# Binder design against an archaeal PqqD family protein

Target sequence: MNPVKKGEVVKVEGGKYWIKSPEGKTYKVPDEVYQVWASCDGKTSIEEIVMNFSGGEADEMIEKGIRRILEGLGERGLVSLEEGED

Starting minibinder: QNEEEEEYLEYLIEKLKKLIEILKENGGNMSKSELRKLKFMIFIIMILIYENLKAFAFGDESAYAELFFEEYSSEEEEEEEEKKKQ

Co-folded model of the target and the binder:
């Protein structure tokens, strides 16, 4: 599964990112959430994203945390978990 | 069972303590990249701890959103973004 980020950054201030969804809603997220969102290029699997953030070592906590972040992003229309289709 | 949840919570807290100790001992000598990665790991662990504590006042989804998603109305965004992008 290769998540595809949706929306775009409309403001950056104080280490925070405002990302506007395709539905027109804007969400203020911390740098950590932005990093995950920015990694969703449709060419990187969730497993690869986890490995990148864990420094190349499998880390169960990082995987759980990243999957939670991706769920939150998906619920808000900020990522697609089906290669950008539907 | 609650025992598995308590064991996982204790593991998360112990991991958090170790990361905070590293930040306190080495934070002044860490590169910006290393510091960003450490902060990312701490952020992830804090999310997981919060999820395990079950924010009873907010419900699961609401509590999750309060940690890293702050919704702004589209109307407020449109007027501020245009000025900032000049």
């Amino acid at each position: 599964m290769n998540p595809v980020k949706k929306g775009e950054v409309v403001k950056v201030e104080g280490g925070k990112y405002w990302i506007k969804s395709p539905e027109g809603k804007t969400y203020k997220v911390p740098d950590e959430v932005y990093q995950v969102w920015a990694s969703c290029d449709g060419k990187t699997s969730i497993e690869e994203i986890v490995m990148n953030f864990s420094g190349g070592e499998a880390d169960e906590m990082i995987e759980k945390g990243i999957r939670r972040i991706l769920e939150g992003l998906g619920e808000r229309g900020l990522v697609s978990l089906e290669e950008g289709e539907d | 069972q609650n025992e598995e949840e308590e064991e996982y919570l204790e593991y998360l807290i112990e991991k958090l303590k170790k990361l905070i100790e590293i930040l306190k001992e080495n934070g002044g000598n860490m590169s910006k990249s290393e510091l960003r990665k450490l902060k990312f790991m701490i952020f992830i662990i804090m999310i997981l701890i919060y999820e395990n504590l079950k924010a009873f006042a907010f419900g699961d989804e609401s509590a999750y959103a309060e940690l890293f998603f702050e919704e702004y109305s589209s109307e407020e965004e449109e007027e501020e973004e245009e000025k900032k992008k000049q």

All structures, and the effect of each sequence change, are inferred by computation rather than measured.

## Design 1

Does the A65E/E71Q binder hold the target more tightly than the starting baseline?

Prediction: No, binding is essentially unchanged. In binder helix 3, Glu65 forms a salt bridge with target Arg76, which alanine only grazed. Binder loop residue 71 loses its bridge to target Lys25, so the effects may cancel.

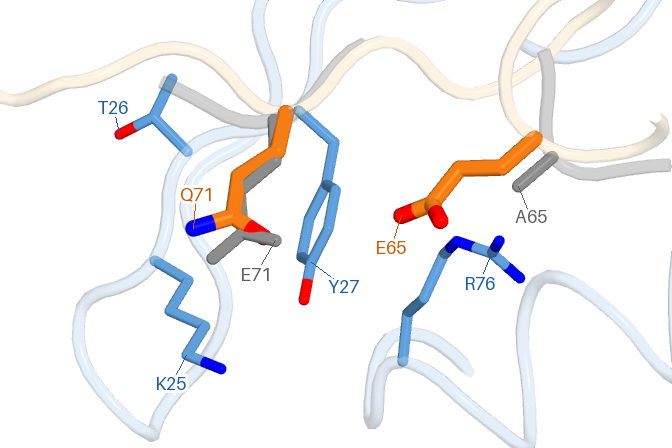
A65E/E71Q near target Lys25, Tyr27 and Arg76, with old side chains gray, new ones orange and target residues blue. Dashes in these pictures mark polar contacts in a single prediction; the text follows the consensus of the predictions, so the two can differ.

## Design 2

Does F43M/F69Y/E71R/K85N make the binder bind better?

Prediction: No, it binds worse, with no reliable placement on the target. In the baseline, binder Phe43 in helix 2 and Phe69 in a loop both touch target Val33. Disturbing this hydrophobic packing may hurt, but no replacement is isolated.

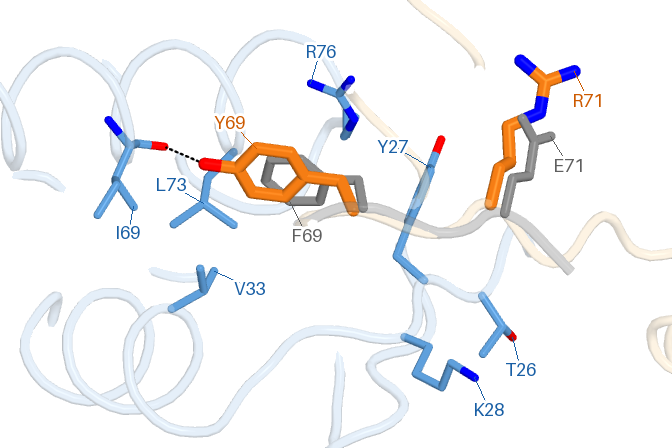
F69Y/E71R near target Lys28, Val33 and Arg76.

## Design 3

Does Y64F improve binding?

Prediction: No, it is roughly neutral. Without its hydroxyl, this previously unengaged ring in binder helix 3 settles against target Gly65, Arg68 and Ile69. Binder Ile47 and Phe69 lose hydrophobic contacts, perhaps offsetting the gain.

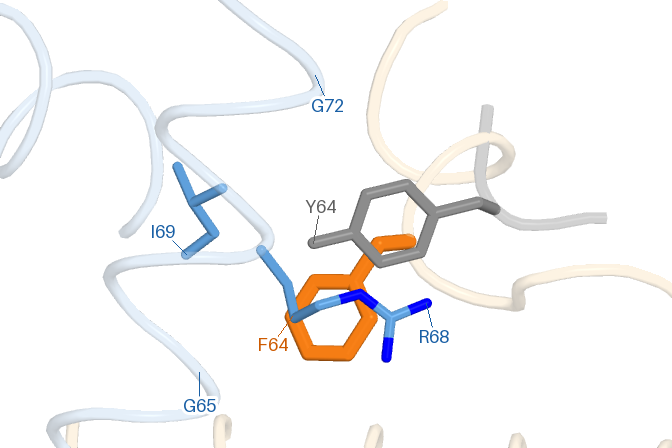
Y64F near target Gly65, Arg68 and Ile69.

## Design 4

Does the F68I variant bind more tightly than the baseline?

Prediction: No, binding is essentially unchanged. This binder loop residue trades target Pro30 for Val33, apparently swapping one nonpolar contact for a comparable one.

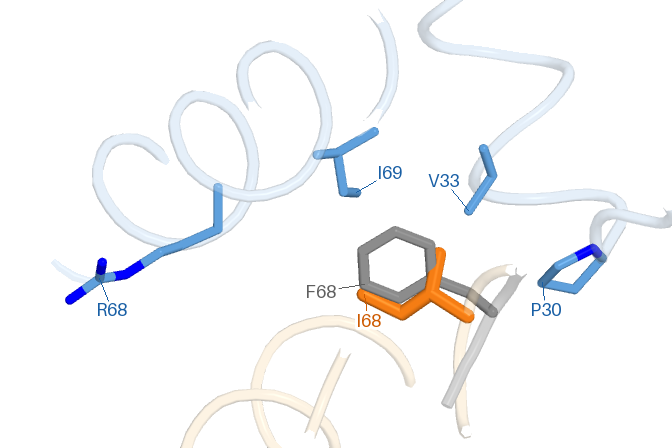
F68I near target Pro30 and Val33.

## Design 5

Does I45A make the binder bind better?

Prediction: Yes, binding goes up, and this becomes the baseline. In binder helix 2, alanine still touches target Met61, while binder Phe68 gains contact with target Ile69. The smaller side chain may let the surfaces fit more snugly.

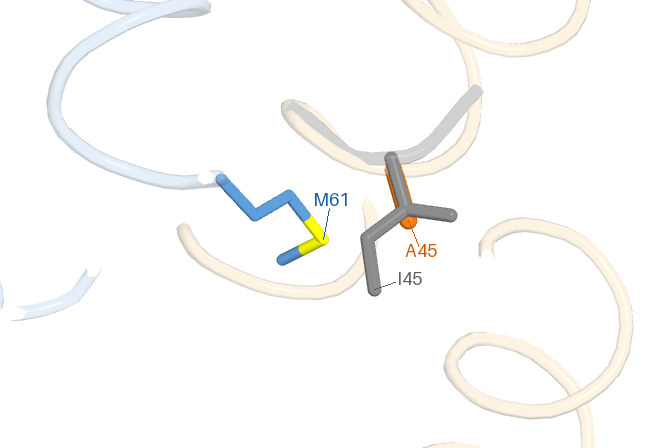
I45A beside target Met61.

## Design 6

Does A45F improve binding?

Prediction: No, it makes binding worse. The ring touches target Met61, but binder Lys15 and Ile44 lose their hold on that residue. Despite new contacts elsewhere, bulk here seems to disrupt the neighbors' packing.

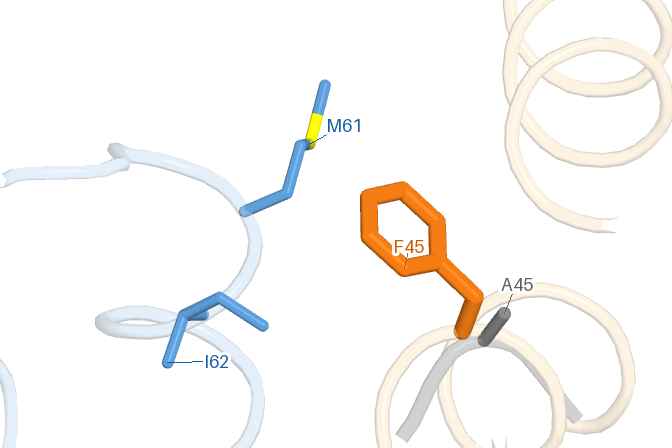
A45F near target Met61 and Ile62.

## Design 7

Does the F40L/F43A/Y64Q/A65S variant bind more tightly than the baseline?

Prediction: No, binding is weaker, and the placement is uncertain. In the baseline, binder Phe40 in helix 2 rests against target Glu32, Val36, Phe53 and Ile66, with binder Phe43 nearby. Losing both rings plausibly removes important packing, though the other replacements may contribute.

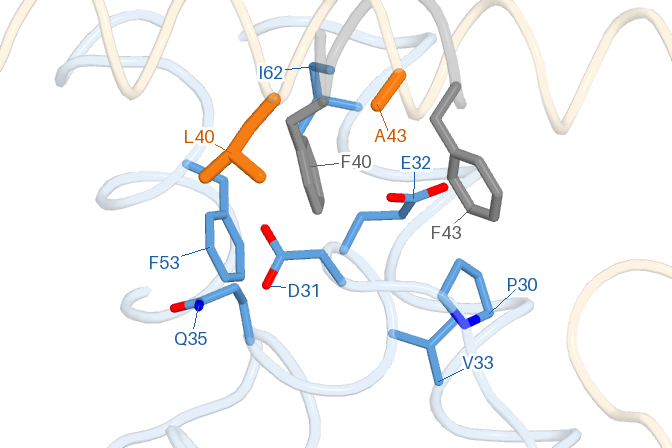
F40L/F43A near target Pro30, Glu32 and Phe53.

## Design 8

Does L48S make the binder bind better?

Prediction: No, binding stays about the same. Leu48, in binder helix 2, lies against target Met61, Lys64 and Gly65, whereas serine only brushes Met61. That packing appears dispensable.

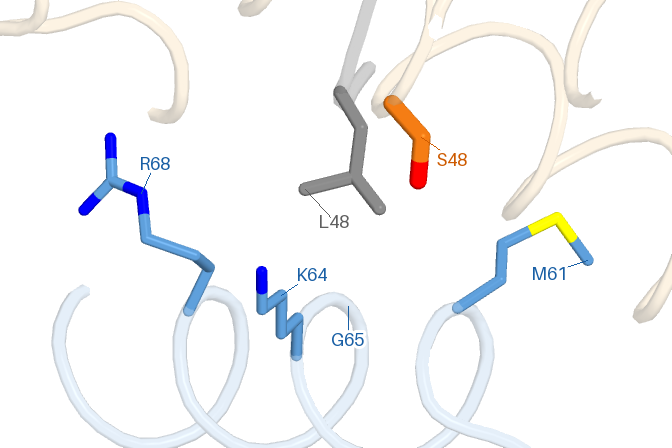
L48S near target Met61, Lys64 and Gly65.

## Design 9

Does L48H/E51S improve binding?

Prediction: No, it is roughly neutral. Binder His48 hydrogen-bonds to the backbone of target Met61, while Ser51, further along the same binder helix, gives up the salt bridge to target Arg68. These changes may balance, or neither may matter much.

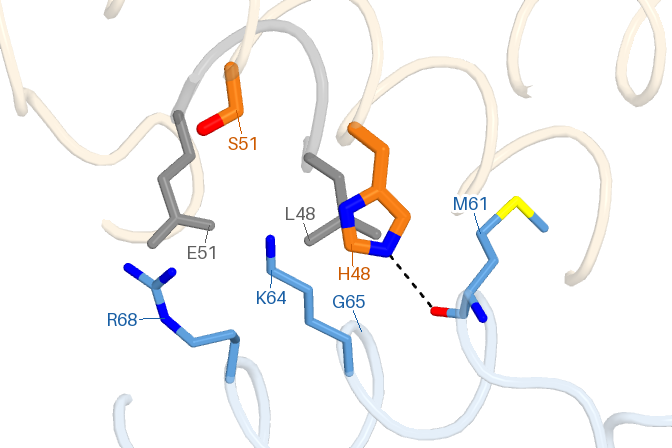
L48H/E51S near target Met61 and Arg68.

## Design 10

Does the L48Q variant bind more tightly than the baseline?

Prediction: No, binding is essentially unchanged. Of leucine's target partners, glutamine keeps only Lys64. Tolerance of these varied polar residues suggests that binder position 48 lies at the interface rim.

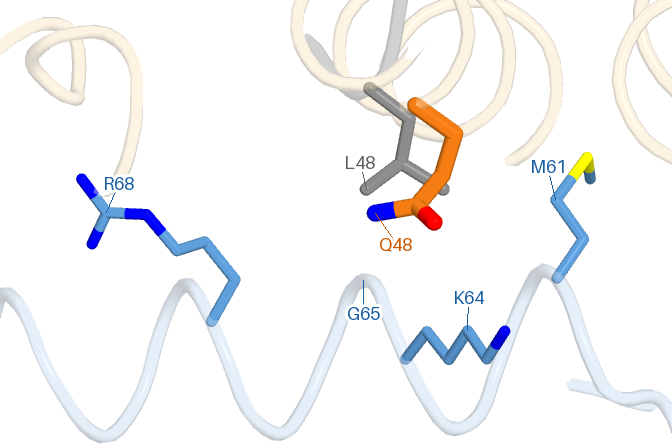
L48Q near target Met61 and Lys64.

## Design 11

Does A45R make the binder bind better?

Prediction: No, it binds worse. Arginine adds a salt bridge to target Asp59, but binder Ile44 loses target Met61, and binder Phe68 loses target Ile69. As with phenylalanine, size seems to cost more than the new contact returns.

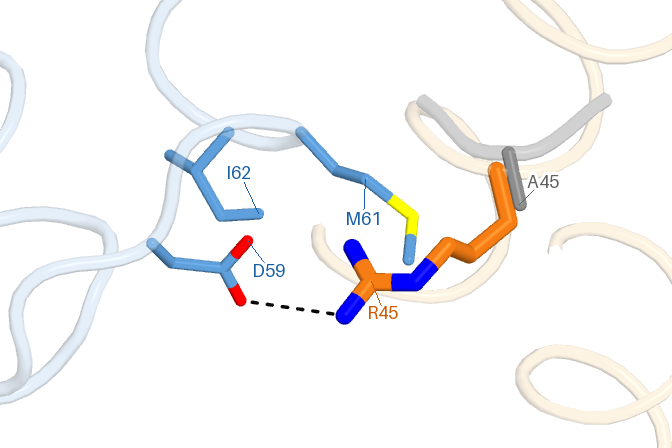
A45R near target Asp59 and Met61.

## Design 12

Does F40L/F68L/E71F/S73Q improve binding?

Prediction: No, it makes binding worse. Binder Leu40 no longer reaches target Val36 or Ile66, and binder Leu68 only skims the Pro30, Val33 and Ile69 patch that phenylalanine covered. Binder Phe71 adds contact with target Lys25, while Gln73 of the binder stays unengaged. Thinner hydrophobic packing is a plausible cause, though no replacement is isolated.

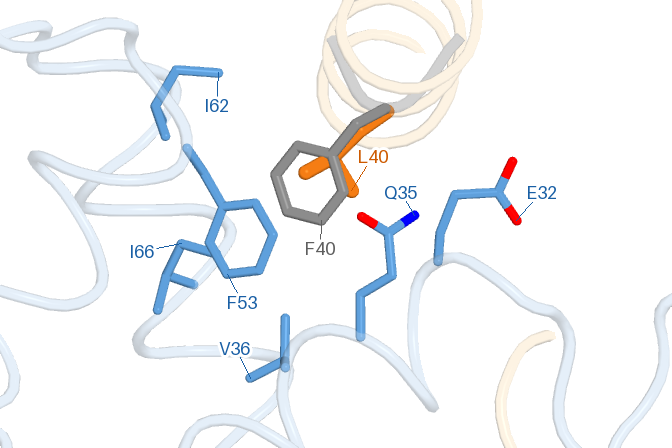
F40L near target Val36, Phe53 and Ile66.

## Design 13

Does the M41K variant bind more tightly than the baseline?

Prediction: Yes, it binds more tightly and becomes the baseline. Met41, in binder helix 2, made only glancing contact with target Met61 and Ile62. Lysine lies against target Ile62 and Ser54 and hydrogen-bonds to the Ser54 backbone. Its hydrocarbon stem and polar tip seem to suit this mixed surface.

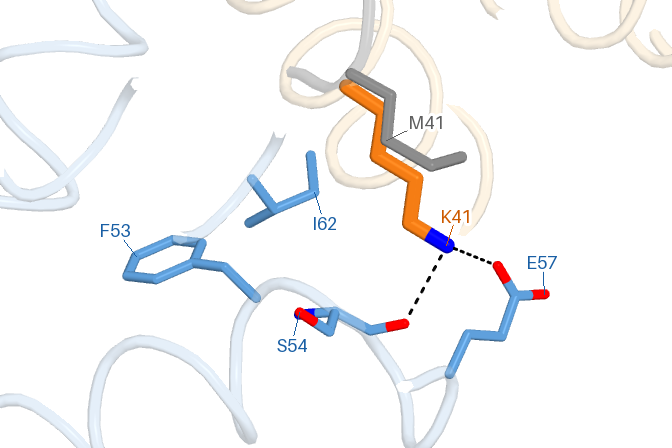
M41K near target Ser54 and Ile62.

## Design 14

Does F40R/I44F make the binder bind better?

Prediction: No, it binds far worse, and no dependable arrangement emerges. Arginine puts a charge where binder Phe40 met a largely hydrophobic patch. Binder Ile44, a helical turn away, sat against target Met61, Ile62 and Gly65, where a ring may not fit. Either replacement, or both, could be responsible.

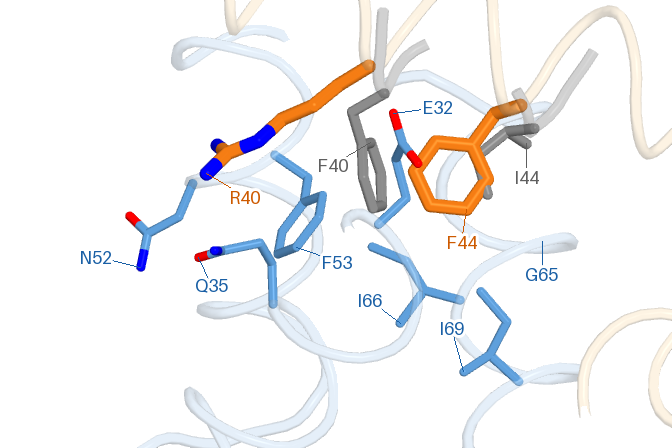
F40R/I44F near target Glu32, Phe53 and Gly65.

## Design 15

Does F69E improve binding?

Prediction: No, it is roughly neutral, although the binder shifts. Binder residue 69 leaves target Val29, Val33, Gly72, Leu73 and Arg76 to form a backbone hydrogen bond with target Lys28. Binder Leu67 and Phe68 take over part of the vacated patch, which may compensate.

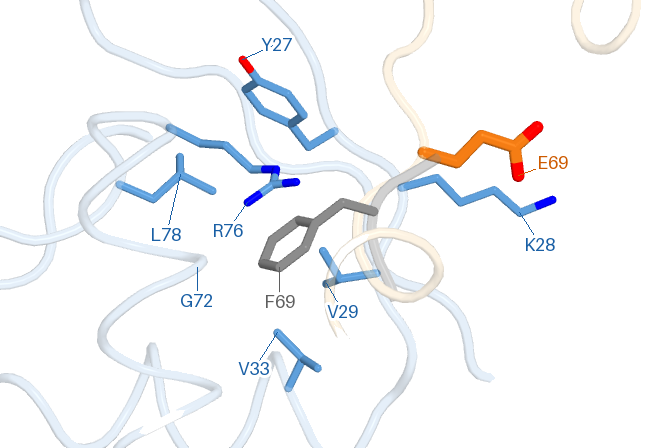
F69E near target Lys28, Val29 and Arg76.

## Design 16

Does the Y64F/F69E/E70P/E71V variant bind more tightly than the baseline?

Prediction: Yes, it binds more tightly and becomes the baseline. The binder shifts, and its Phe64 engages target Gly65, Arg68 and Ile69, where tyrosine had only light contact with the helix. Binder Glu69 and Val71 form backbone hydrogen bonds with target Lys28 and Thr26, respectively. Val71 also meets target Trp18, and the binder's Pro70 brushes target Tyr27.

Valine favors an extended backbone and proline limits flexibility, which may help the loop pair with this target strand. Y64F and F69E were each neutral alone on earlier baselines, so the gain may come from the other replacements or from the combination.

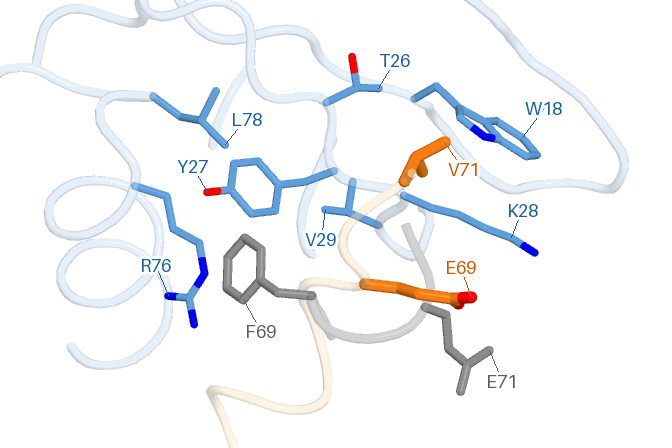
F69E/E71V near target Trp18, Thr26 and Lys28.

## Design 17

Does Y11F make the binder bind better?

Prediction: No, binding stays about the same. In binder helix 1, tyrosine only grazes target Glu60 and Met61, and phenylalanine makes no lasting contact, so little seems at stake.

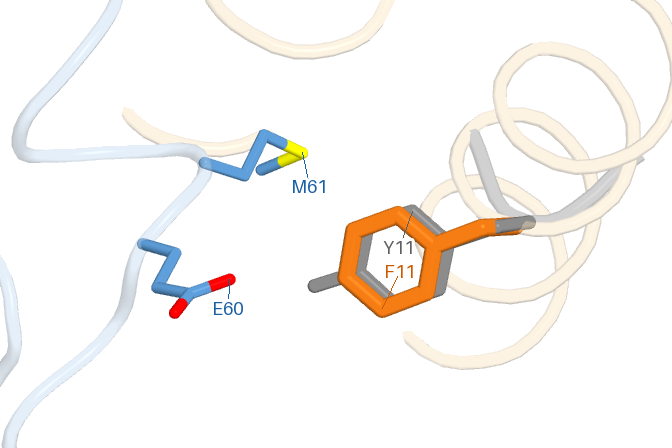
Y11F near target Glu60 and Met61.

## Design 18

Does Q1S/K37I improve binding?

Prediction: Yes, and this becomes the baseline. In binder helix 2, Lys37 only brushed target Asn52, whereas isoleucine rests against target Gly55, whose lack of a side chain allows close approach. Binder residue 1 has no stable target contact before or after, making K37I the likelier contributor, though it is not tested alone.

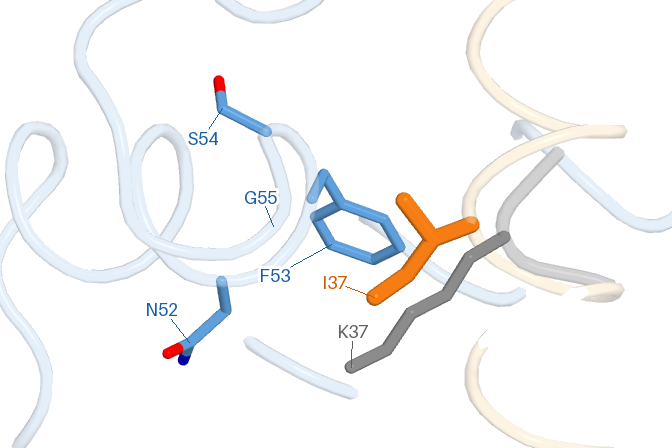
K37I near target Asn52 and Gly55.

## The overall best design

Design 18 carries Q1S/K37I/M41K/I45A/Y64F/F69E/E70P/E71V. It is predicted to bind far better than the starting binder, with a confidently modelled interface.

Final sequence: SNEEEEEYLEYLIEKLKKLIEILKENGGNMSKSELRILKFKIFIAMILIYENLKAFAFGDESAFAELFEPVYSSEEEEEEEEKKKQ

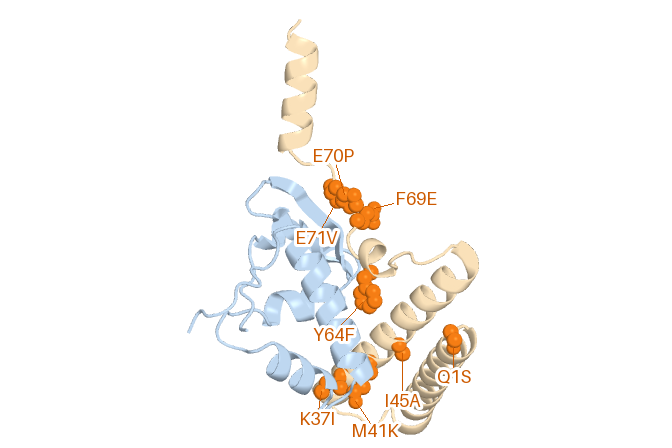
The final complex, with the target pale blue, the binder pale orange and side chains that differ from the start as orange spheres.

## What this target wants from a binder

The predictions favor hydrophobic packing against the target's helices. Binder Phe40 covers target Val36, Phe53 and Ile66, with binder Phe43 against target Pro30 and binder Ile44 against target Ile62 and Gly65. Binder Phe64, Leu67 and Phe68 extend this surface, with Phe68 ending up on the patch that Phe69 first occupied.

Around that core, they favor a small residue at binder position 45 beside target Met61, lysine at 41 reaching the target Ser54 backbone, and probably isoleucine at 37. They also favor a binder loop whose Glu69, Pro70 and Val71 run along the target strand from Thr26 to Lys28. Binder position 48 tolerates polar residues.

The predictions argue against bulk at binder position 45, even when it adds a salt bridge. They also discourage replacing binder Phe40, Phe43 or Ile44, although those positions were changed only alongside others.